Target, a DUF4936 family protein from Niveibacterium (possibly one domain of it): MSHLYIYYRIRPGTHETASVLAHAMLASLAQYAGHGRLMRRADDAETWMEVYEDVRSAPALLAAREHAVSSSGFAELIVGGAMHVEHFLPLEAQACA

Starting antibody Fv: VH: QVQLVQSGAEVKKPGSSVKVSCKASGGTFSKNLISWVRQAPGQGLEWMGWILSNFGLLNYAQKFQGRVIITADESSNTAYMELNSLKSEDTAVYYCAKHGFYLSSPDSPELIVWLAIWGQGTMVTVSS VL: DIVLTQTPLSLPVSLGDQASISCRSSQSLLDDNGNNNLHWYLQKPGQSPKLLIYKASDRASGVPDRFSGSGSGTDFTLKISRVEAEDLGVYFCSQTSSTMQFTFGAGTKLELK

Folding the sequences together gives this model.
Amino acid sequence: MSHLYIYYRIRPGTHETASVLAHAMLASLAQYAGHGRLMRRADDAETWMEVYEDVRSAPALLAAREHAVSSSGFAELIVGGAMHVEHFLPLEAQACA
Amino acid sequence: QVQLVQSGAEVKKPGSSVKVSCKASGGTFSKNLISWVRQAPGQGLEWMGWILSNFGLLNYAQKFQGRVIITADESSNTAYMELNSLKSEDTAVYYCAKHGFYLSSPDSPELIVWLAIWGQGTMVTVSS
Amino acid sequence: DIVLTQTPLSLPVSLGDQASISCRSSQSLLDDNGNNNLHWYLQKPGQSPKLLIYKASDRASGVPDRFSGSGSGTDFTLKISRVEAEDLGVYFCSQTSSTMQFTFGAGTKLELK
């Protein structure tokens, strides 16, 4: 299963609005993943990360998320509008004896 | 203080649709998370879905997926809930409610959400 | 799915009594910052529900201090130290999931003996 990690820096003074929008986007995208969560970097409270685990189709989730970002104006709350996408697969030797 | 005023009671036949309105008044109204909740006579509360009005973000309860349509009109500060293919068991009072929220700290993305302000309710009766 | 179980479903009281209502969750409602996603509503006869307690123990604006919420994780309690006539009605506990979906307990009817 794919996992997607999407991180960005929040503009100063927008934390409340950004939290509401990010949680609403995660909730509206819940059907594309087994688990969704919002986190912050431990040593930089301005850097947040959306975590989507057990993603059935990464292209479908990313397309839906792009529409949500566009319609909500979320990029206006982010430094430079820059969002970084990391796409991971499990690094495990599945023991299917 | 924000108040939510809903449209009046409706009597509907089975198989028809109903559209209930919820207008926010009093104060500046932006980034409105509005939920719809229903209550059948003598029964408990059942959440149907929410909309973030300015942004078209939606979440529906699975029970109502495919039958409920929640919309909003930013210019009138009004949310709408439409329920299709009505049955007698859809007879209920339908409430809109505005979310309240809490951030665990100024720097935290963790969000807690509840239903802070409720409309007066709209009785929808489905009968032959 | 998270199930909220309220007990009792009906609570007959006399005015001036202490009342206690339980809400038990099938899963922990404690978030990573130590906050509980459990809320209480009061629906007085003929009225819409109104927020009473949020985050398990915080009183909403205008709620008298005779109302107190307690508990954490899976077991929560709402107490009324001295019941007044205006307190009669149905009490609902509620939780909100990480995907912002709401569920409610079945309700506890507080009524006169």
């Amino acid at each position: 299963m794919s996992h997607l990690y999407i991180y960005y820096r929040i503009r100063p003074g927008t934390h409340e609005t950004a939290s509401v929008l990010a949680h609403a986007m995660l909730a509206s995208l819940a059907q594309y993943a087994g688990h969704g969560r919002l986190m912050r970097r431990a040593d930089d409270a301005e850097t947040w990360m959306e975590v989507y685990e057990d993603v059935r189709s990464a292209p479908a989730l990313l397309a839906a998320r792009e529409h949500a970002v566009s319609s909500s104006g979320f990029a206006e709350l982010i430094v430079g509008g820059a969002m970084h996408v990391e796409h991971f697969l499990p690094l495990e030797a599945q023991a299917c004896a | 203080q924000v108040q939510l005023v809903q449209s009046g009671a409706e009597v509907k036949k089975p198989g028809s649709s109903v559209k209930v309105s919820c207008k926010a008044s009093g104060g500046t109204f932006s980034k409105n998370l509005i939920s719809w909740v229903r209550q059948a006579p003598g029964q408990g509360l059942e959440w149907m879905g929410w909309i973030l009005s300015n942004f078209g973000l939606l979440n529906y309860a699975q029970k109502f997926q495919g039958r409920v349509i929640i919309t909003a009109d930013e210019s009138s500060n009004t949310a709408y809930m439409e329920l299709n293919s009505l049955k007698s068991e859809d007879t209920a009072v339908y409430y809109c409610a505005k979310h309240g929220f809490y951030l665990s700290s100024p720097d935290s993305p963790e969000l807690i959400v509840w239903l802070a302000i409720w409309g007066q309710g709209t009785m929808v009766t489905v009968s032959s | 799915d998270i199930v909220l179980t309220q007990t009792p479903l009906s609570l007959p009281v006399s005015l001036g009594d202490q009342a206690s209502i339980s809400c038990r969750s099938s899963q922990s409602l404690l978030d990573d910052n130590g906050n509980n996603n459990l809320h209480w509503y009061l629906q007085k006869p003929g009225q819409s529900p109104k927020l009473l307690i949020y985050k398990a123990s915080d009183r909403a604006s205008g709620v008298p201090d005779r109302f107190s919420g307690s508990g954490s994780g899976t077991d929560f309690t709402l107490k009324i130290s001295r019941v007044e006539a205006e307190d009669l009605g149905v009490y609902f506990c509620s939780q909100t999931s990480s995907t912002m979906q709401f569920t409610f307990g079945a309700g506890t009817k507080l009524e006169l003996k």

The site combined a helical face of the target (E16 to A30, plus S71 and S72) with strand residues (G34 to R40, plus W48). Heavy CDR-H2 lay against the helices, CDR-H3 reached across to the strands, and the light chain sat near target H23, A27 and R37. Binder residues are marked heavy or light and numbered sequentially along each chain, not by an antibody scheme.

Nothing here was measured: both structures and binding effects are computational predictions.

## Candidate 1

Heavy L57I/L103V was predicted to improve binding and became the working design. In CDR-H2, heavy I57 kept leucine's contacts with target A24, M25 and A68, while neighbouring heavy L58 gained a backbone hydrogen bond to target S28. In CDR-H3, heavy V103 still met target E16 and added S19. The beta-branched side chains may have fitted the helix better, though neither was tested alone.

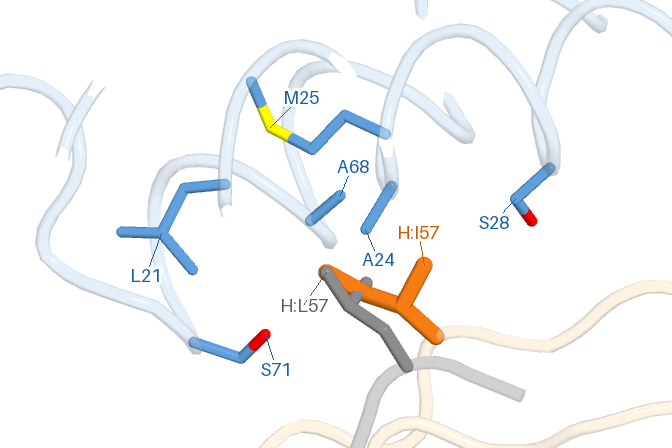
Heavy L57I near target A24, M25 and A68, with the old side chain gray, the new one orange and target residues blue. Each close-up shows one of several predicted models, with close polar atoms joined by dashes; the description keeps to bonds found in a majority of the models.

## Candidate 2

For heavy I57T/D107S, the predicted effect was strongly negative. Threonine gave up the nonpolar patch at target A24, M25 and A68, only grazing S28, and the heavy L58 hydrogen bond disappeared. Heavy S107 touched target A45 just as aspartate had, so the lost hydrophobic packing was the likelier cause.

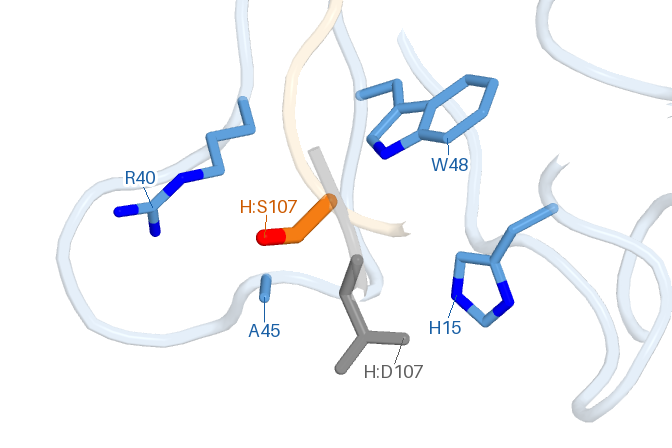
Heavy D107S beside target R40 and A45.

## Candidate 3

Heavy I57Y with light M100H was predicted to impair binding severely. The model found no reliable placement, so there were no new contacts to read. Both swaps put polar rings where aliphatic chains had packed, heavy I57 on its nonpolar patch and light M100 on target H23 and A27.

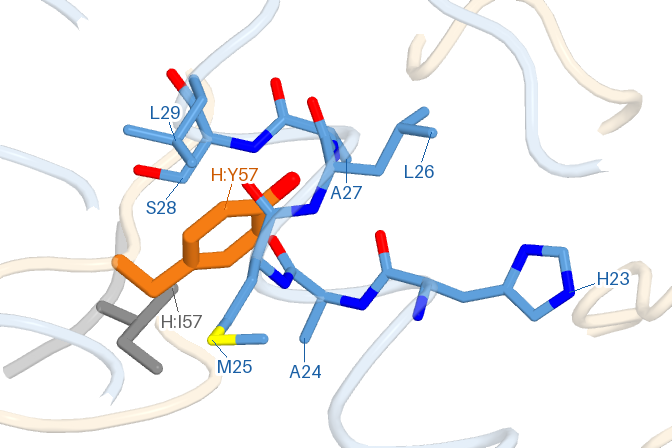
Heavy I57Y overlaid on the earlier pose, near target A24, M25 and S28.

## Candidate 4

Heavy L58N with light T99I left predicted binding about the same, and neither was kept. Heavy N58 lost the backbone bond to target S28. In CDR-L3, light I99 packed against target H23, where threonine had only brushed A27 and A30. With new contacts from heavy N59 and P106 as well, gains and losses may have cancelled.

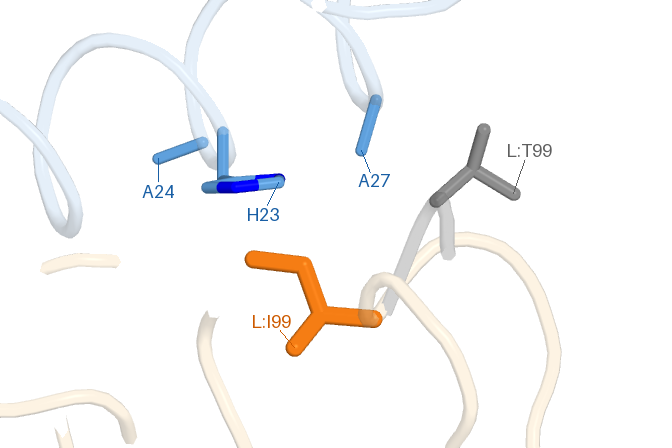
Light T99I near target H23, A24 and A27, with the old binder overlaid on the new pose.

## Candidate 5

The predicted effect of heavy I57Y/L58F was negative. This time heavy Y57 settled on the patch, adding hydrogen bonds to target S72 and the A68 backbone, while heavy F58 lost the bond to target S28. The added contacts did not explain the decline, although two adjacent rings may have strained the loop.

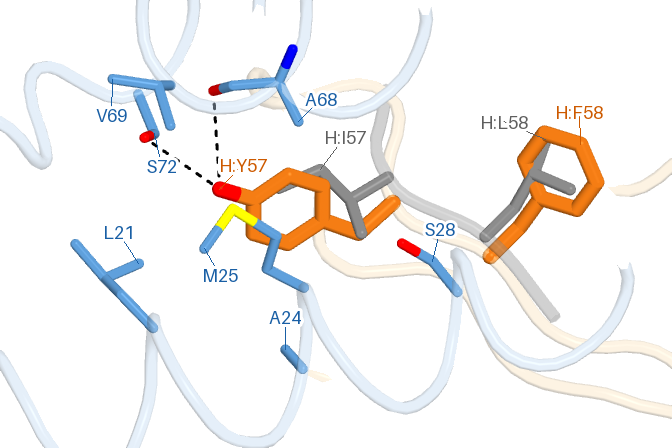
Heavy I57Y/L58F near target A24, M25, S28, A68 and S72.

## Candidate 6

Heavy F101Y with light S98D had a positive predicted effect, and both were carried forward. Heavy Y101 kept the ring against target V20 and also packed on and hydrogen-bonded to E16. Tyrosine suits such a spot, where a nonpolar side chain adjoins a carboxylate. Light position 98 made only glancing contact before and after, so the tyrosine probably mattered more.

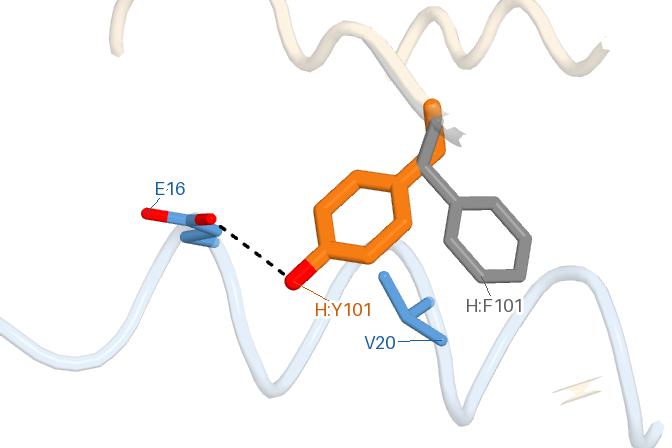
Heavy F101Y beside target E16 and V20.

## Candidate 7

Heavy S53V/N54G/F55Y with light T99Y was predicted to improve binding, and all four entered the working design. Light T99 had packed only against target A27. Tyrosine spread across L26, A27, A30, H35 and G36 and hydrogen-bonded to the G36 backbone, bridging helix and strand. Small target residues like these leave room for a ring to lie close.

Heavy Y55 retained its contacts with target L21, S71 and S72 and added a backbone-to-backbone bond with S72, while heavy V53 and G54 made little or no contact. Heavy L52 gained target V20, but heavy I57 lost target A68 and heavy L58 its bond to target S28. Light Y99 was the most visible gain, though it was not isolated.

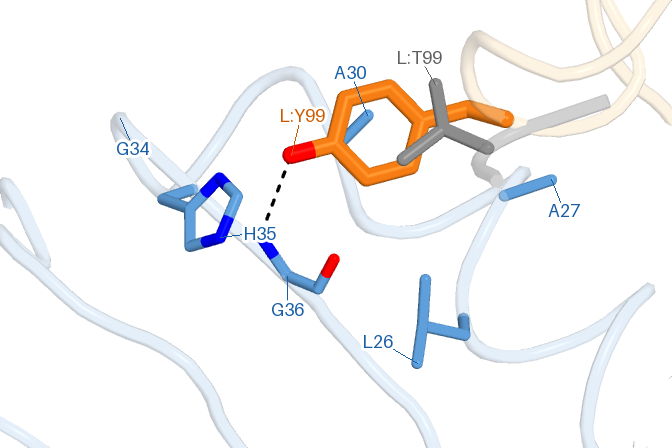
Light T99Y against target L26, A27, A30, H35 and G36.

## Candidate 8

With heavy Y55F/P109V, the predicted effect was neutral, so the working design stayed. Heavy F55 lost only the backbone bond to target S72. Heavy V109 kept proline's packing on target L38 and W48, traded R40 for M39, and retained the backbone bond to H23 but not S19. Another compact nonpolar residue apparently sufficed against these strands.

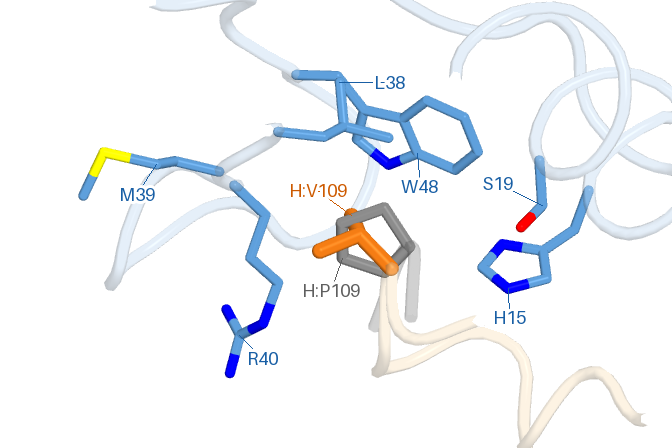
Heavy P109V near target L38, M39, R40 and W48.

## Candidate 9

Heavy Y55F/I57L made no real difference to predicted binding and was not adopted. Heavy F55 again lost the backbone bond to target S72, while heavy L57 kept target A24, M25 and S72 and regained A68. Both starting residues thus seemed adequate, suggesting that these two swaps had contributed little to the earlier gains.

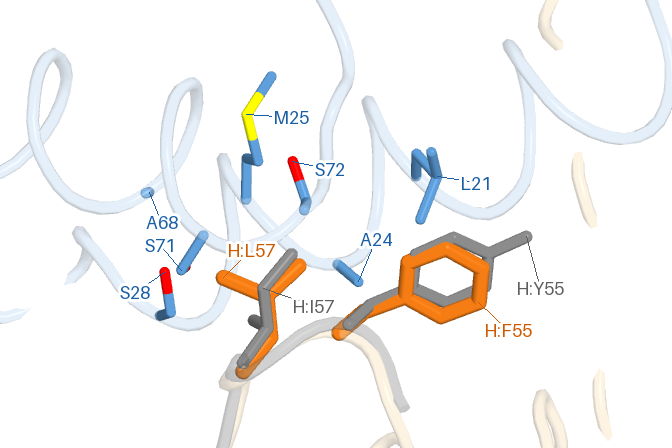
Heavy I57L and Y55F near target L21, A24, M25, A68 and S72.

## Candidate 10

Heavy W50Y/G56K/Y101F/P109Y was predicted to impair binding sharply. Heavy Y50 only skimmed target A24 and A27, which tryptophan had covered, and heavy K56 added no packing. Heavy F101 lost the hydrogen bond to target E16. Heavy Y109 still packed on the strands but lost the backbone bond to target H23. The salt bridge from light D32 to target R37 also went, along with hydrogen bonds from heavy Y55 and light Y99, so no single swap could be blamed.

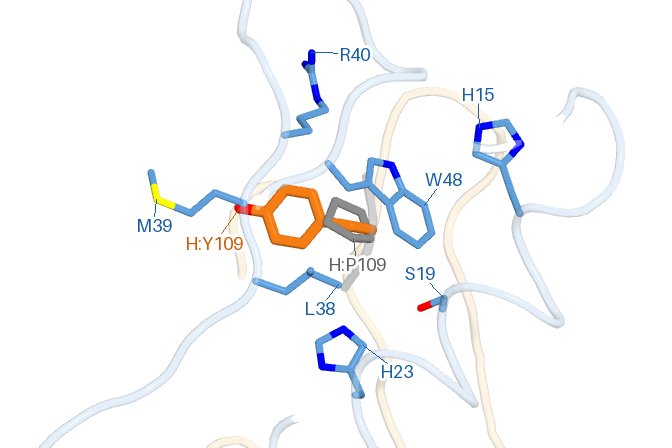
Heavy P109Y near target H23, L38, M39, R40 and W48.

## Candidate 11

Heavy W50F with light D32R also had a strongly negative predicted effect. Heavy F50 still packed on target A24 and A27, though with a smaller ring. In CDR-L1, light R32 replaced the salt bridge to target R37 with two nearby positive charges. Repulsion plausibly outweighed its new hydrogen bond to the target L38 backbone, but losing tryptophan may have contributed.

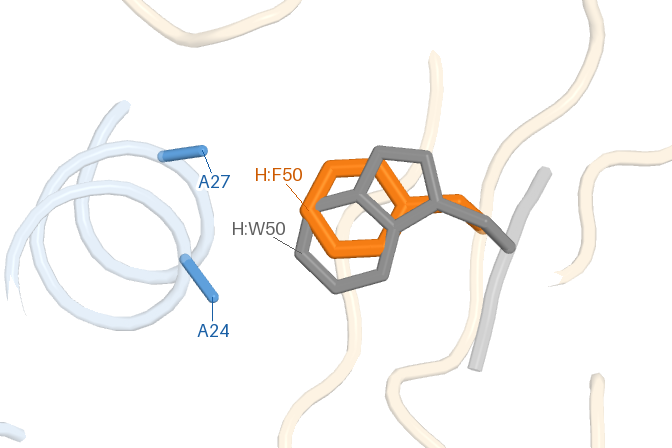
Heavy W50F against target A24 and A27.

## Candidate 12

Predicted binding was badly impaired by heavy L52K/E110M, which yielded no dependable pose. Heavy L52 had packed on target V20, whereas heavy E110 had only brushed target S19 and H23. Putting a charge against valine was the more obvious liability, since burying lysine costs its hydration.

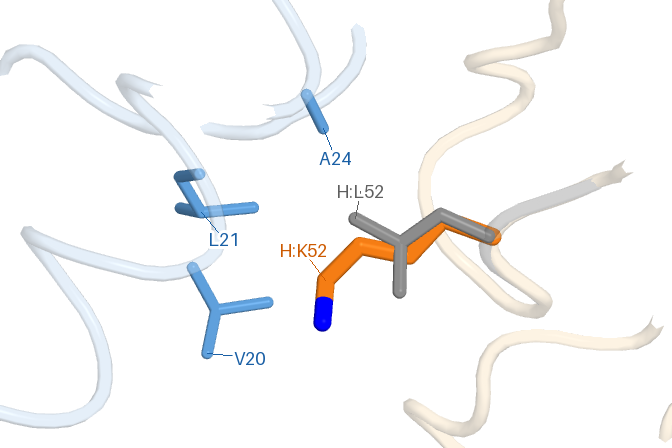
Heavy L52K overlaid on the earlier pose, near target V20, L21 and A24.

## Candidate 13

For heavy Y55Q/D107E/P109K/L111H, the predicted effect was strongly negative, and the complex could not be modelled with confidence. Besides lengthening the acid near target R40 and A45, this candidate made three packing residues polar or charged: heavy Y55 on target L21, heavy P109 on target L38 and W48, and heavy L111 on target V20 and H23. It probably removed too much nonpolar contact at once.

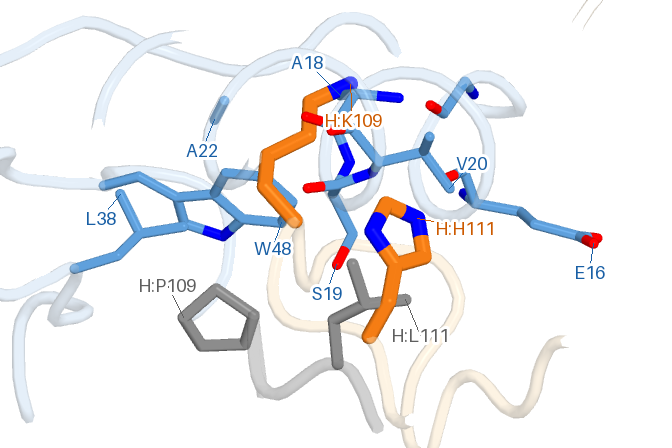
Heavy P109K and L111H overlaid on the earlier pose, near target S19, V20, L38 and W48.

## Candidate 14

Heavy Y55A/V103K/P109D with light M100H was predicted to impair binding greatly, again without a trustworthy pose. The swaps removed the ring from target L21 and the methionine from target H23, and put charges where valine had met target E16 and proline had met target L38 and W48. Lysine might in principle pair with that glutamate, but no such benefit could be seen.

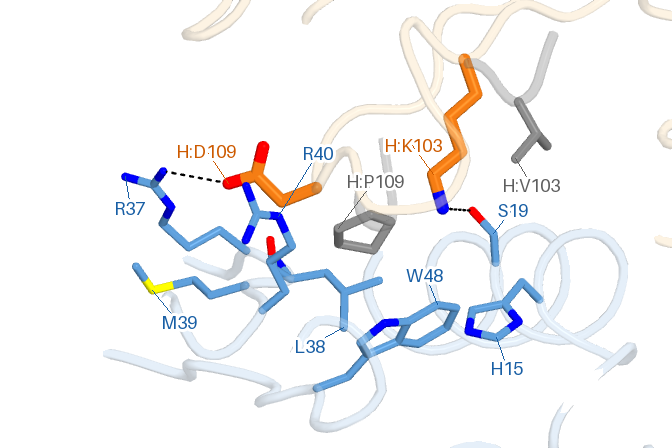
Heavy P109D and V103K, with target S19, L38, R40 and W48.

## Candidate 15

Heavy G56N/Y101E/P106V/S108G had a negative predicted effect, and the pose shifted. Heavy E101 lost tyrosine's hold on target E16 and V20, plausibly because one carboxylate repelled the other. The other three positions had been marginal contacts, though the swaps could have altered loop shape. Heavy V103 lost its packing and heavy Y55 its bond to target S71. New contacts, including a salt bridge from heavy D107 to target R40, did not compensate.

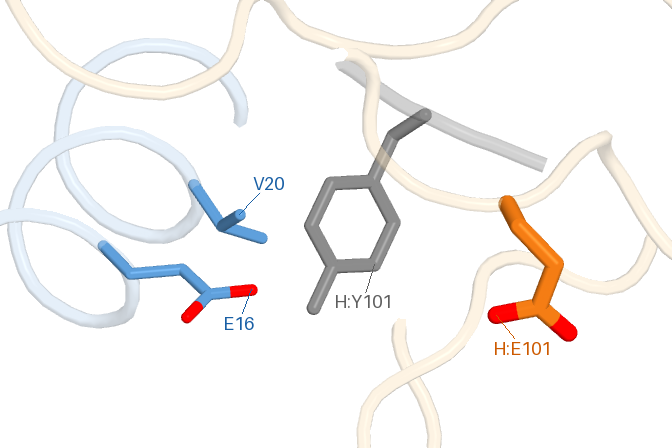
Heavy Y101E beside target E16 and V20.

## Candidate 16

Heavy N32S/D107L/E110T with light D98N was predicted to improve binding, and all four were kept. Heavy L107 lost aspartate's packing on target A45 and its backbone bond to R40, but heavy P106 now bonded to that arginine through its own backbone. Heavy P109 lost its bond to target S19. Heavy position 110 stayed peripheral, and heavy 32 and light 98 had no steady contact either way. The contacts did not explain the gain, though shedding three acids without salt bridges may have reduced the cost of desolvation.

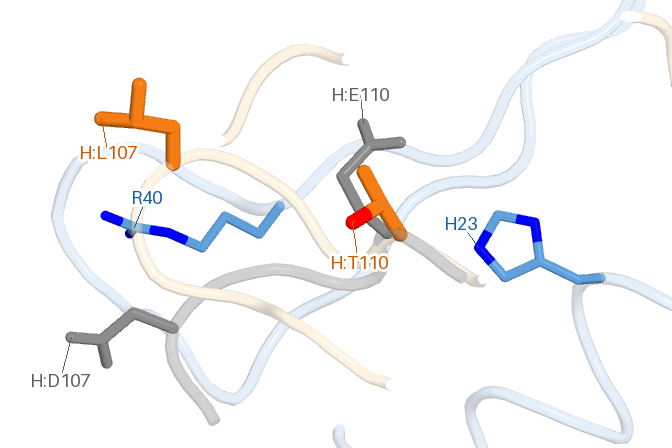
Heavy D107L and E110T near target H23 and R40, with the old binder overlaid on the new pose.

## The final design

Candidate 16 was the best overall, with a confidently modelled interface and predicted binding far better than at the start. It carried heavy N32S/S53V/N54G/F55Y/L57I/F101Y/L103V/D107L/E110T and light S98N/T99Y.

Final sequence: VH: QVQLVQSGAEVKKPGSSVKVSCKASGGTFSKSLISWVRQAPGQGLEWMGWILVGYGILNYAQKFQGRVIITADESSNTAYMELNSLKSEDTAVYYCAKHGYYVSSPLSPTLIVWLAIWGQGTMVTVSS VL: DIVLTQTPLSLPVSLGDQASISCRSSQSLLDDNGNNNLHWYLQKPGQSPKLLIYKASDRASGVPDRFSGSGSGTDFTLKISRVEAEDLGVYFCSQTSNYMQFTFGAGTKLELK

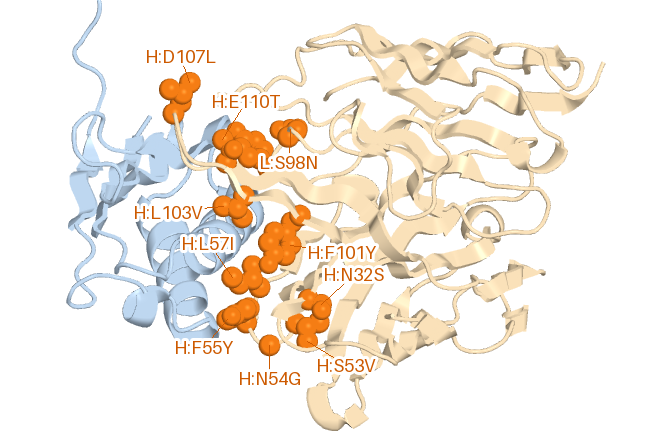
The final complex, with the target pale blue, the binder pale orange and side chains that differ from the start as orange spheres.

## What this target wants

The predictions favored nonpolar coverage of the helical face: tryptophan at heavy 50 over target A24 and A27, leucines at heavy 52 and 111 against target V20, tyrosine or phenylalanine at heavy 55 on target L21, and isoleucine or leucine at heavy 57 on target A24 and M25. Methionine at light 100 covered target H23, and valine at heavy 103 met target E16 and S19. On the strands, heavy 109 suited proline or valine against target L38 and W48.

Tyrosine was favored where it could both pack and hydrogen-bond, at heavy 101 with target E16 and V20, and at light 99 between target A27 and the H35–G36 strand.

The predictions argued against polar or charged replacements for the aliphatic contacts, smaller rings at heavy 50, paired aromatics at heavy 57 and 58, and like charges facing target E16 or R37. Acids at heavy 107, heavy 110 and light 98 appeared dispensable. Because every candidate combined swaps, these preferences remain inferences about the individual positions.